How does a binder get a grip on a surface that is partly greasy and partly crowded with negative charge? Exposed hydrophobic groups favor burial, while carboxylates resist giving up their water. That was the problem posed by a site on our target, an ASCH domain-containing protein from Actinomycetota.

The target sequence: MENREPLAPLLLAFPGPVRDRLVAAVLEGRKVATTGLLAEYEAEREELPPVGERSALIDSAGREVAVVELTGVRVLPLGAADLQLALDEGEGHTSVAQWRADHERFWHGEEMREALGDPEFTVHDGTLLVVERFRVVERL

The starting binder, a nanobody: EVQLVESGGGLVQTGDSLRLSCAASGSLSAFSEMAWFRQAPGKQRELVARVDFERNTDYADFAKVRFTISRDTAKQTVYLQMSSLRPEDTAVYYCAVLHRHKAYWGQGTQVTVSS

Computed backbone of the complex, before any changes:
Amino acid sequence: MENREPLAPLLLAFPGPVRDRLVAAVLEGRKVATTGLLAEYEAEREELPPVGERSALIDSAGREVAVVELTGVRVLPLGAADLQLALDEGEGHTSVAQWRADHERFWHGEEMREALGDPEFTVHDGTLLVVERFRVVERL
Amino acid sequence: EVQLVESGGGLVQTGDSLRLSCAASGSLSAFSEMAWFRQAPGKQRELVARVDFERNTDYADFAKVRFTISRDTAKQTVYLQMSSLRPEDTAVYYCAVLHRHKAYWGQGTQVTVSS
């Protein structure tokens, strides 16, 4: 009888050109995955998101433009990342090497090392990733 | 658990400067973005400036020349230096953090610029 709660917003960046690019990639089906480090979840004491969770994708005008559903959450070693994952992240990478180099730049940065409490943090082929996969289930 | 506390607002005159500060508590993702928004009475909340984890910045057109955003990673703090304030800058200024695709907001700090 009561109105349903709105879907939680999915904000891919603060409003602006980065958000516009990422929103377009999701709507066009080019971005269907995102990758983080398992160590980040552990440091934050945060649980992995549940498969089936839905969110409202928000554009830079603040409008809900799509419903996005989490379709998979996998933990895998960095050395197992393959070309399909690199393509599915929708960032324009065309090789695993390119994808890995860009991610290592972020993972070895000051913010990650501060967040993990490890000033010499580095990744290696055994480092565990969290790969989240999702799809647009409804255009709004 | 992310909580944000803004400070530094107040009543000033046209042409004055103010520095706003916002400290975040709780564990933030290394890829978090920090930002300032503002909301004048009867208007929608609007982005003033953002800064990402690599310290790239982006500003609204009205802020590009007069305002500067910066962050201190170790303190989990974002700053907004506002110069040459005008009466149209009067608003509640909100700190925001984007952590794992969700925005967390402070309660806001009032900035009032008299003519």

All the structures and outcomes that follow were computed, not measured, with each design judged at its predicted interface. Numbering runs sequentially along each chain. Every round made substitutions in the best binder so far, which I'll call the working design.

## Round 1: Glu54→Asp

Glu54→Asp, in the binder's CDR2 loop, was expected to improve binding, and it entered the working design. Glutamate had formed a salt bridge with target Arg105 and leaned against Phe106; aspartate kept only the bridge. Nearby, binder Phe53 gained contact with Arg105, although Phe31 lost some packing. The shorter acid may have let the loop sit better against this helix.

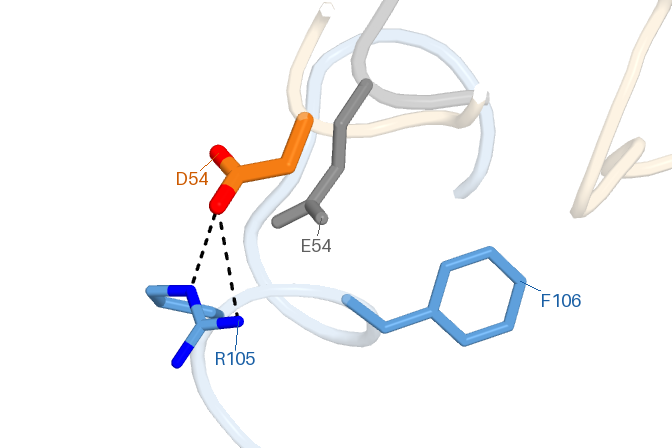
Glu54→Asp beside target Arg105 and Phe106, with the old side chain gray, the new one orange and target residues blue. Dashes in these pictures mark polar contacts in a single prediction; the text counts only contacts that most of the models share.

## Round 2: Leu28→Met

Introduced into CDR1, Leu28→Met gave a predicted affinity that was essentially conserved, so leucine stayed. Leucine had only grazed target Glu44, Glu114 and Ala115. Methionine settled against Ala115, but this small nonpolar contact apparently added little.

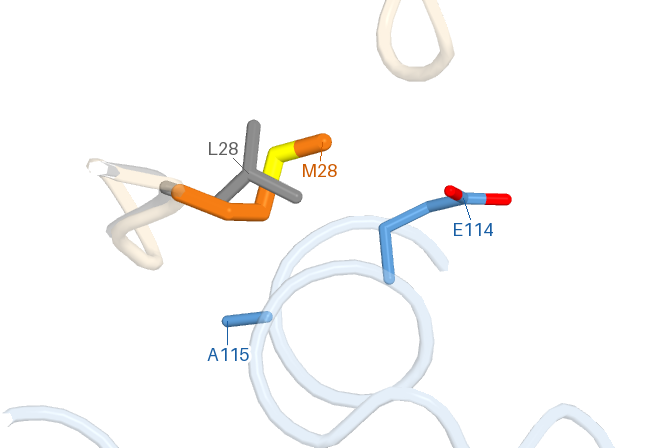
Leu28→Met near target Glu114 and Ala115.

## Round 3: Asp54→Glu/Arg100→Glu

The binder with Asp54→Glu/Arg100→Glu was predicted to bind far less avidly than the working design, and was dropped. It could not be placed reliably on the target. In CDR3, Arg100 had bridged to target Glu44 and Glu46 while packing against and hydrogen-bonding to Tyr41. An acid there would presumably be repelled, though this round also undid the earlier gain at position 54.

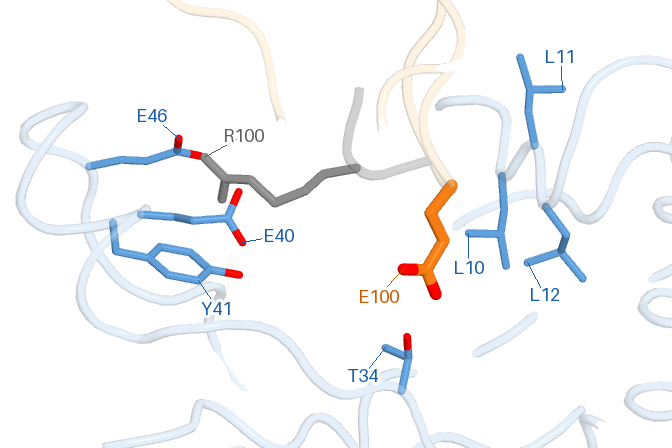
Arg100→Glu, laid onto the earlier design's pose, near target Glu40, Tyr41 and Glu46.

## Round 4: Phe53→Gln/Asp54→Arg

Put simply, Phe53→Gln/Asp54→Arg made the modelled binder stick much less tightly, and neither change was kept. Gln53 still touched target Phe106 but lost the ring's packing against Arg105. Arg54 traded the bridge to Arg105 for one to target Asp102, plus contact with Phe106. Losing both holds on Arg105 plausibly outweighed the new contacts.

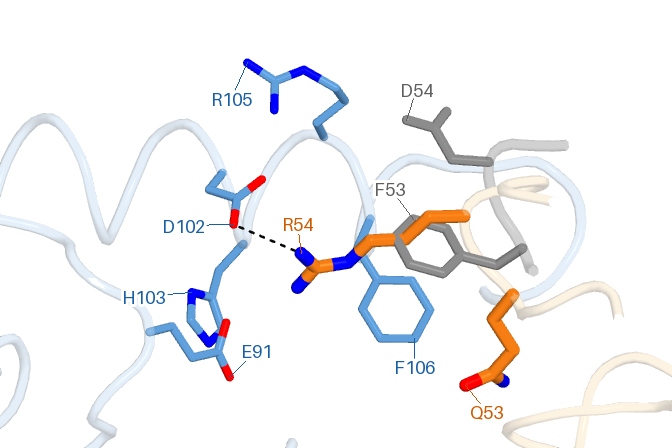
Phe53→Gln/Asp54→Arg near target Asp102, Arg105 and Phe106.

## Round 5: Ala30→Arg/Asp54→Glu

Ala30→Arg/Asp54→Glu was expected to weaken binding, and was set aside. In CDR1, Ala30 had rested on target Met112, whereas arginine lay against Phe106. Glu54 held no steady contact, so the bridge to target Arg105 was gone. Either the bulky arginine or the lost bridge could have been responsible.

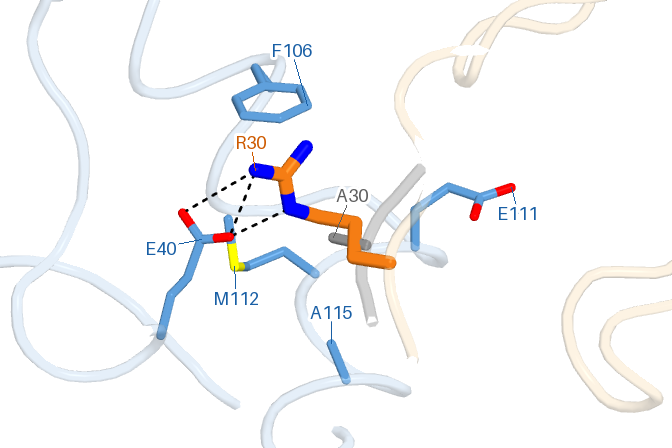
Ala30→Arg near target Phe106, Glu111 and Met112.

## Round 6: Leu28→Lys

Introduced into the binder, Leu28→Lys improved the computed affinity and was carried forward. Where leucine had hardly reached the target, lysine formed a salt bridge with its Glu114, and binder Thr73 gained contact with the same residue. Recall that methionine had made no real difference here, which suggests that charge mattered more than a long, flexible chain.

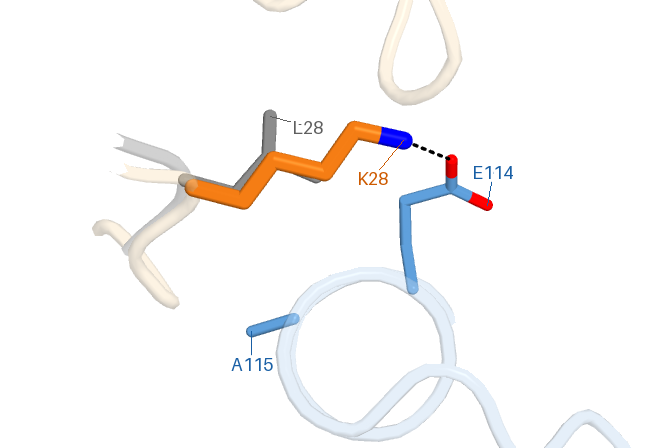
Leu28→Lys near target Glu114 and Ala115.

## Round 7: Phe53→Gly

With Phe53→Gly, the binder was predicted to bind far less avidly than the working design, so phenylalanine stayed. No trustworthy bound arrangement emerged. The ring had covered target Arg105 and Phe106, and glycine probably removed that packing while also loosening CDR2.

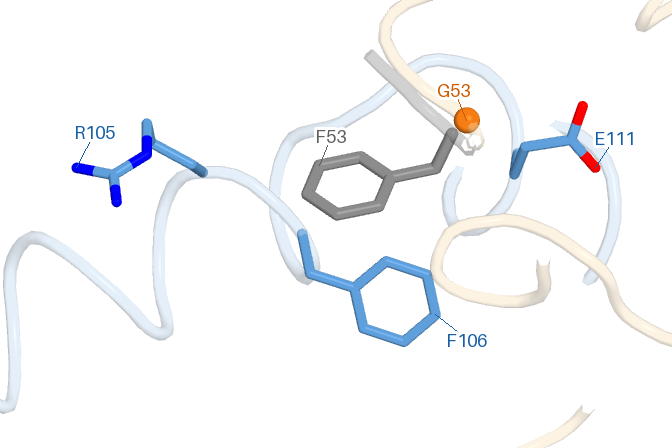
Phe53→Gly, laid onto the earlier design's pose, near target Arg105, Phe106 and Glu111.

## Round 8: Phe53→Trp/Arg55→Leu

In short, Phe53→Trp/Arg55→Leu made the modelled binder stick more tightly, and both joined the working design. Tryptophan lay against target Arg105 and Phe106, as phenylalanine had. Leu55 gave up arginine's salt bridge to target Glu110 and found no lasting partner. Elsewhere, the binder's Phe31 backbone and Gln76 gained hydrogen bonds to target Glu111. The binder may have reseated favorably, but this round alone could not say which substitution helped.

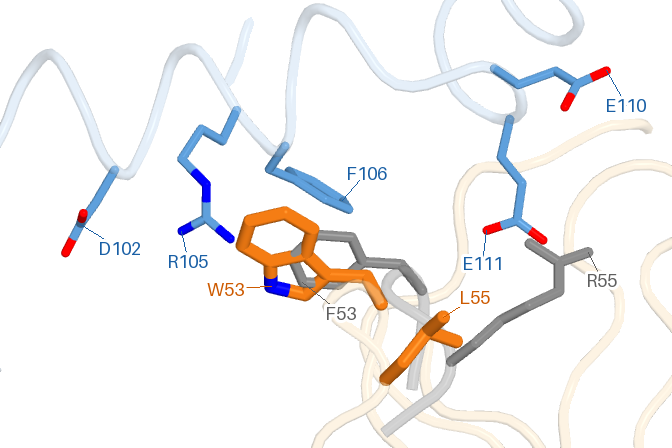
Phe53→Trp/Arg55→Leu near target Arg105, Phe106, Glu110 and Glu111.

## Round 9: Ser32→Ala/Arg100→Ile

Ser32→Ala/Arg100→Ile was expected to weaken binding greatly, and was discarded. Its position on the target was uncertain. Ser32, in CDR1, had lacked a steady contact, while Arg100 had bridged to target Glu40, Glu44 and Glu46. Isoleucine cannot pair with those acids, so suspicion fell on losing the arginine, as in round 3, though neither round changed it alone.

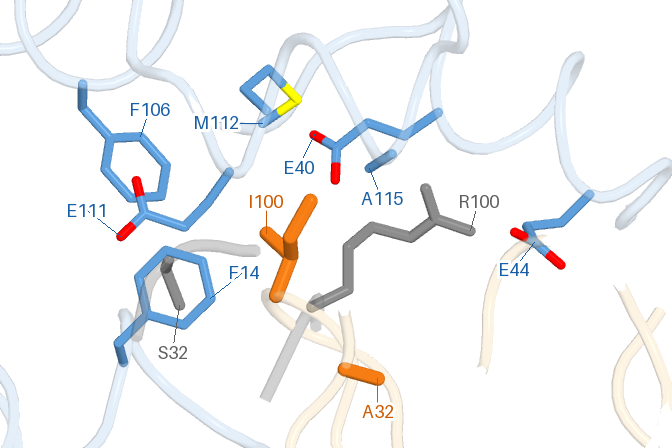
Ser32→Ala/Arg100→Ile with target residues including Glu40, Glu44 and Phe106.

## Round 10: Ser29→Leu/Trp53→Phe

Introduced together, Ser29→Leu/Trp53→Phe gave about the same predicted affinity, and the working design stood. In CDR1, Ser29 had merely brushed the target, whereas leucine rested against its Glu44. Phenylalanine preserved the packing on target Arg105 and Phe106, suggesting that the smaller ring could do the same job.

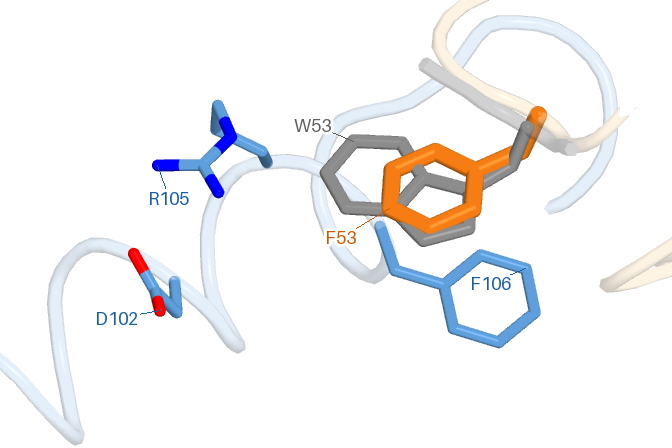
Trp53→Phe near target Asp102, Arg105 and Phe106.

## Round 11: Ser29→Leu/Val97→Ser

The binder with Ser29→Leu/Val97→Ser was predicted to bind less avidly than the working design, and was not kept. This time Leu29 pressed against target Glu40, Met112 and Ala115, while binder Ala30 lost its packing on Phe106, Glu111 and Met112. Position 97, in CDR3, scarcely touched target Phe14 either way. Because Leu29 had been tolerated in round 10, the serine or the combination may have disturbed how the loops sat.

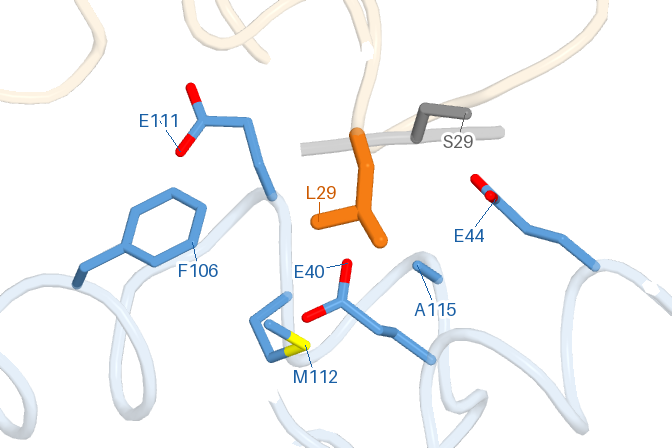
Ser29→Leu near target Glu40, Glu44, Met112 and Ala115.

## Round 12: Trp53→Phe

Put simply, Trp53→Phe alone left the modelled binder sticking about as before, and tryptophan stayed. Both rings lay against target Arg105 and Phe106, and the contacts gained and lost elsewhere apparently balanced. By inference, the gain in round 8 probably owed more to Arg55→Leu, although leucine had no steady contact to explain it.

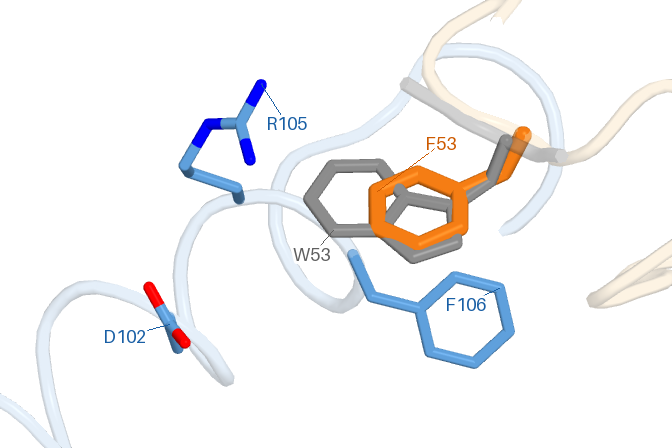
Trp53→Phe beside target Asp102, Arg105 and Phe106.

## Round 13: Ala30→Met/Phe31→Asn

Ala30→Met/Phe31→Asn, in CDR1, was expected to weaken binding, and was left behind. Met30 kept alanine's target partners, Phe106, Glu111 and Met112, and Asn31 kept the backbone hydrogen bond to Glu111. Binder Gln76 lost its hydrogen bond to Glu111, but that had also happened in round 12 without penalty. The contacts did not explain this result.

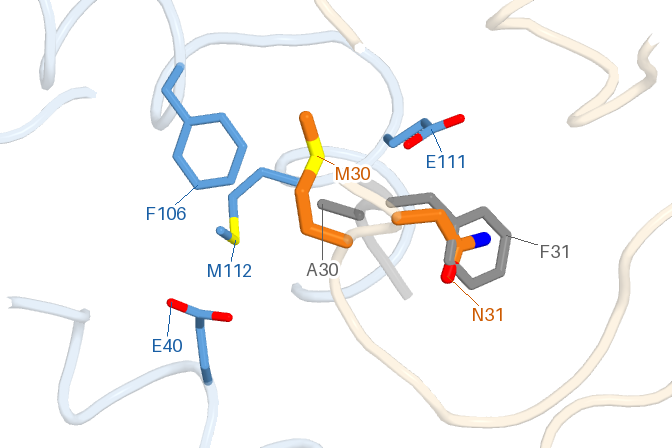
Ala30→Met/Phe31→Asn near target Phe106, Glu111 and Met112.

## Round 14: Ser29→Asp

Introduced into the binder, Ser29→Asp compromised the computed affinity, so serine remained. Serine had only skimmed target Glu44, whereas aspartate brought its own negative charge up against it. Repulsion seemed the likely cause, since uncharged leucine had touched Glu44 in round 10 at no evident cost.

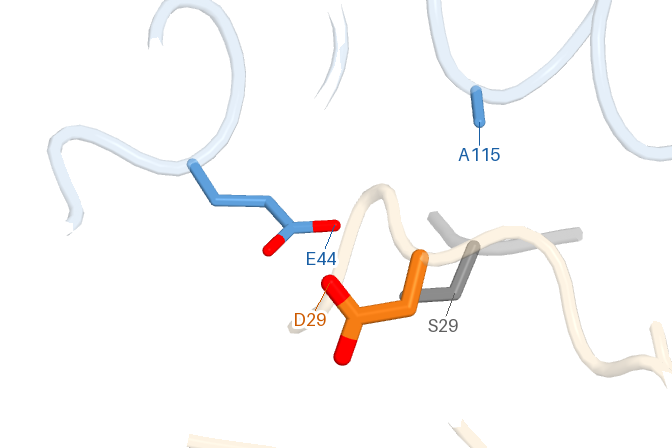
Ser29→Asp near target Glu44 and Ala115.

## Round 15: Asp58→Tyr

With Asp58→Tyr in CDR2, the binder was predicted to bind far less avidly than the working design, and the substitution was dropped. Asp58 had made only glancing contact with target Val18, and the variant could not be positioned with confidence. The ring might have crowded that edge or altered the binder's own loop, but the contacts gave no clear answer.

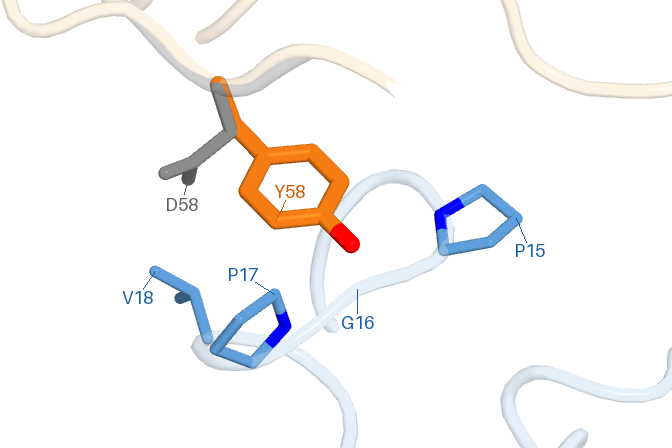
Asp58→Tyr, laid onto the earlier design's pose, near target Pro15, Gly16, Pro17 and Val18.

## What this target wants

The best design overall came from round 8. It carried Leu28→Lys/Phe53→Trp/Glu54→Asp/Arg55→Leu and was predicted to bind far better than the starting nanobody, through a confidently modelled interface.

Its sequence: EVQLVESGGGLVQTGDSLRLSCAASGSKSAFSEMAWFRQAPGKQRELVARVDWDLNTDYADFAKVRFTISRDTAKQTVYLQMSSLRPEDTAVYYCAVLHRHKAYWGQGTQVTVSS

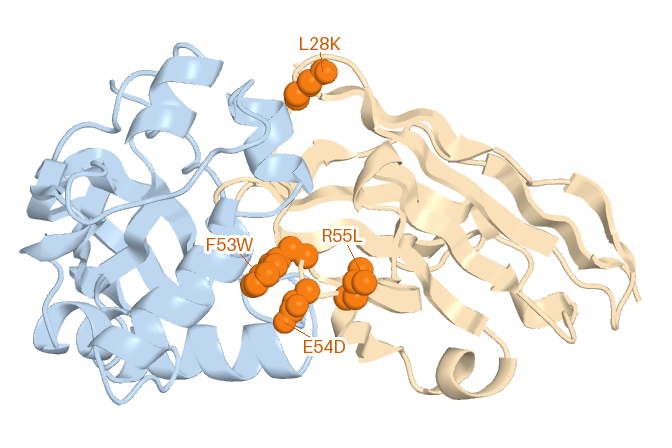
The final complex, with the target pale blue, the binder pale orange and side chains that differ from the start as orange spheres.

So how was the opening problem met? The greasy part, around target Phe14, was covered by binder Glu33, Ala35, Phe37, Arg50, Ala96, Leu98 and Ala103, while His101 paired backbone to backbone with target Leu11. Those binder positions were never varied, so their importance rests on the modelled structure alone. The same goes for framework residues Arg71, Thr73 and Gln76, which gathered around target Glu111.

Facing the acids, the predictions favored positive charge: Lys28 beside target Glu114 and, on less direct evidence, Arg100 among Glu40, Glu44 and Glu46. At target Arg105 and Phe106, they favored an aromatic ring at binder position 53, either phenylalanine or tryptophan, next to the short acid Asp54. Leucine appeared preferable to arginine at 55, a reminder that a salt bridge is not always worth keeping.

The predictions disfavored an acid at binder position 29, glycine at 53 and tyrosine at 58, along with the paired substitutions that replaced Arg100, enlarged Ala30 or put serine at 97. Overall, they favored a binder that covered the target's exposed rings and kept its own acids away from the target's glutamates.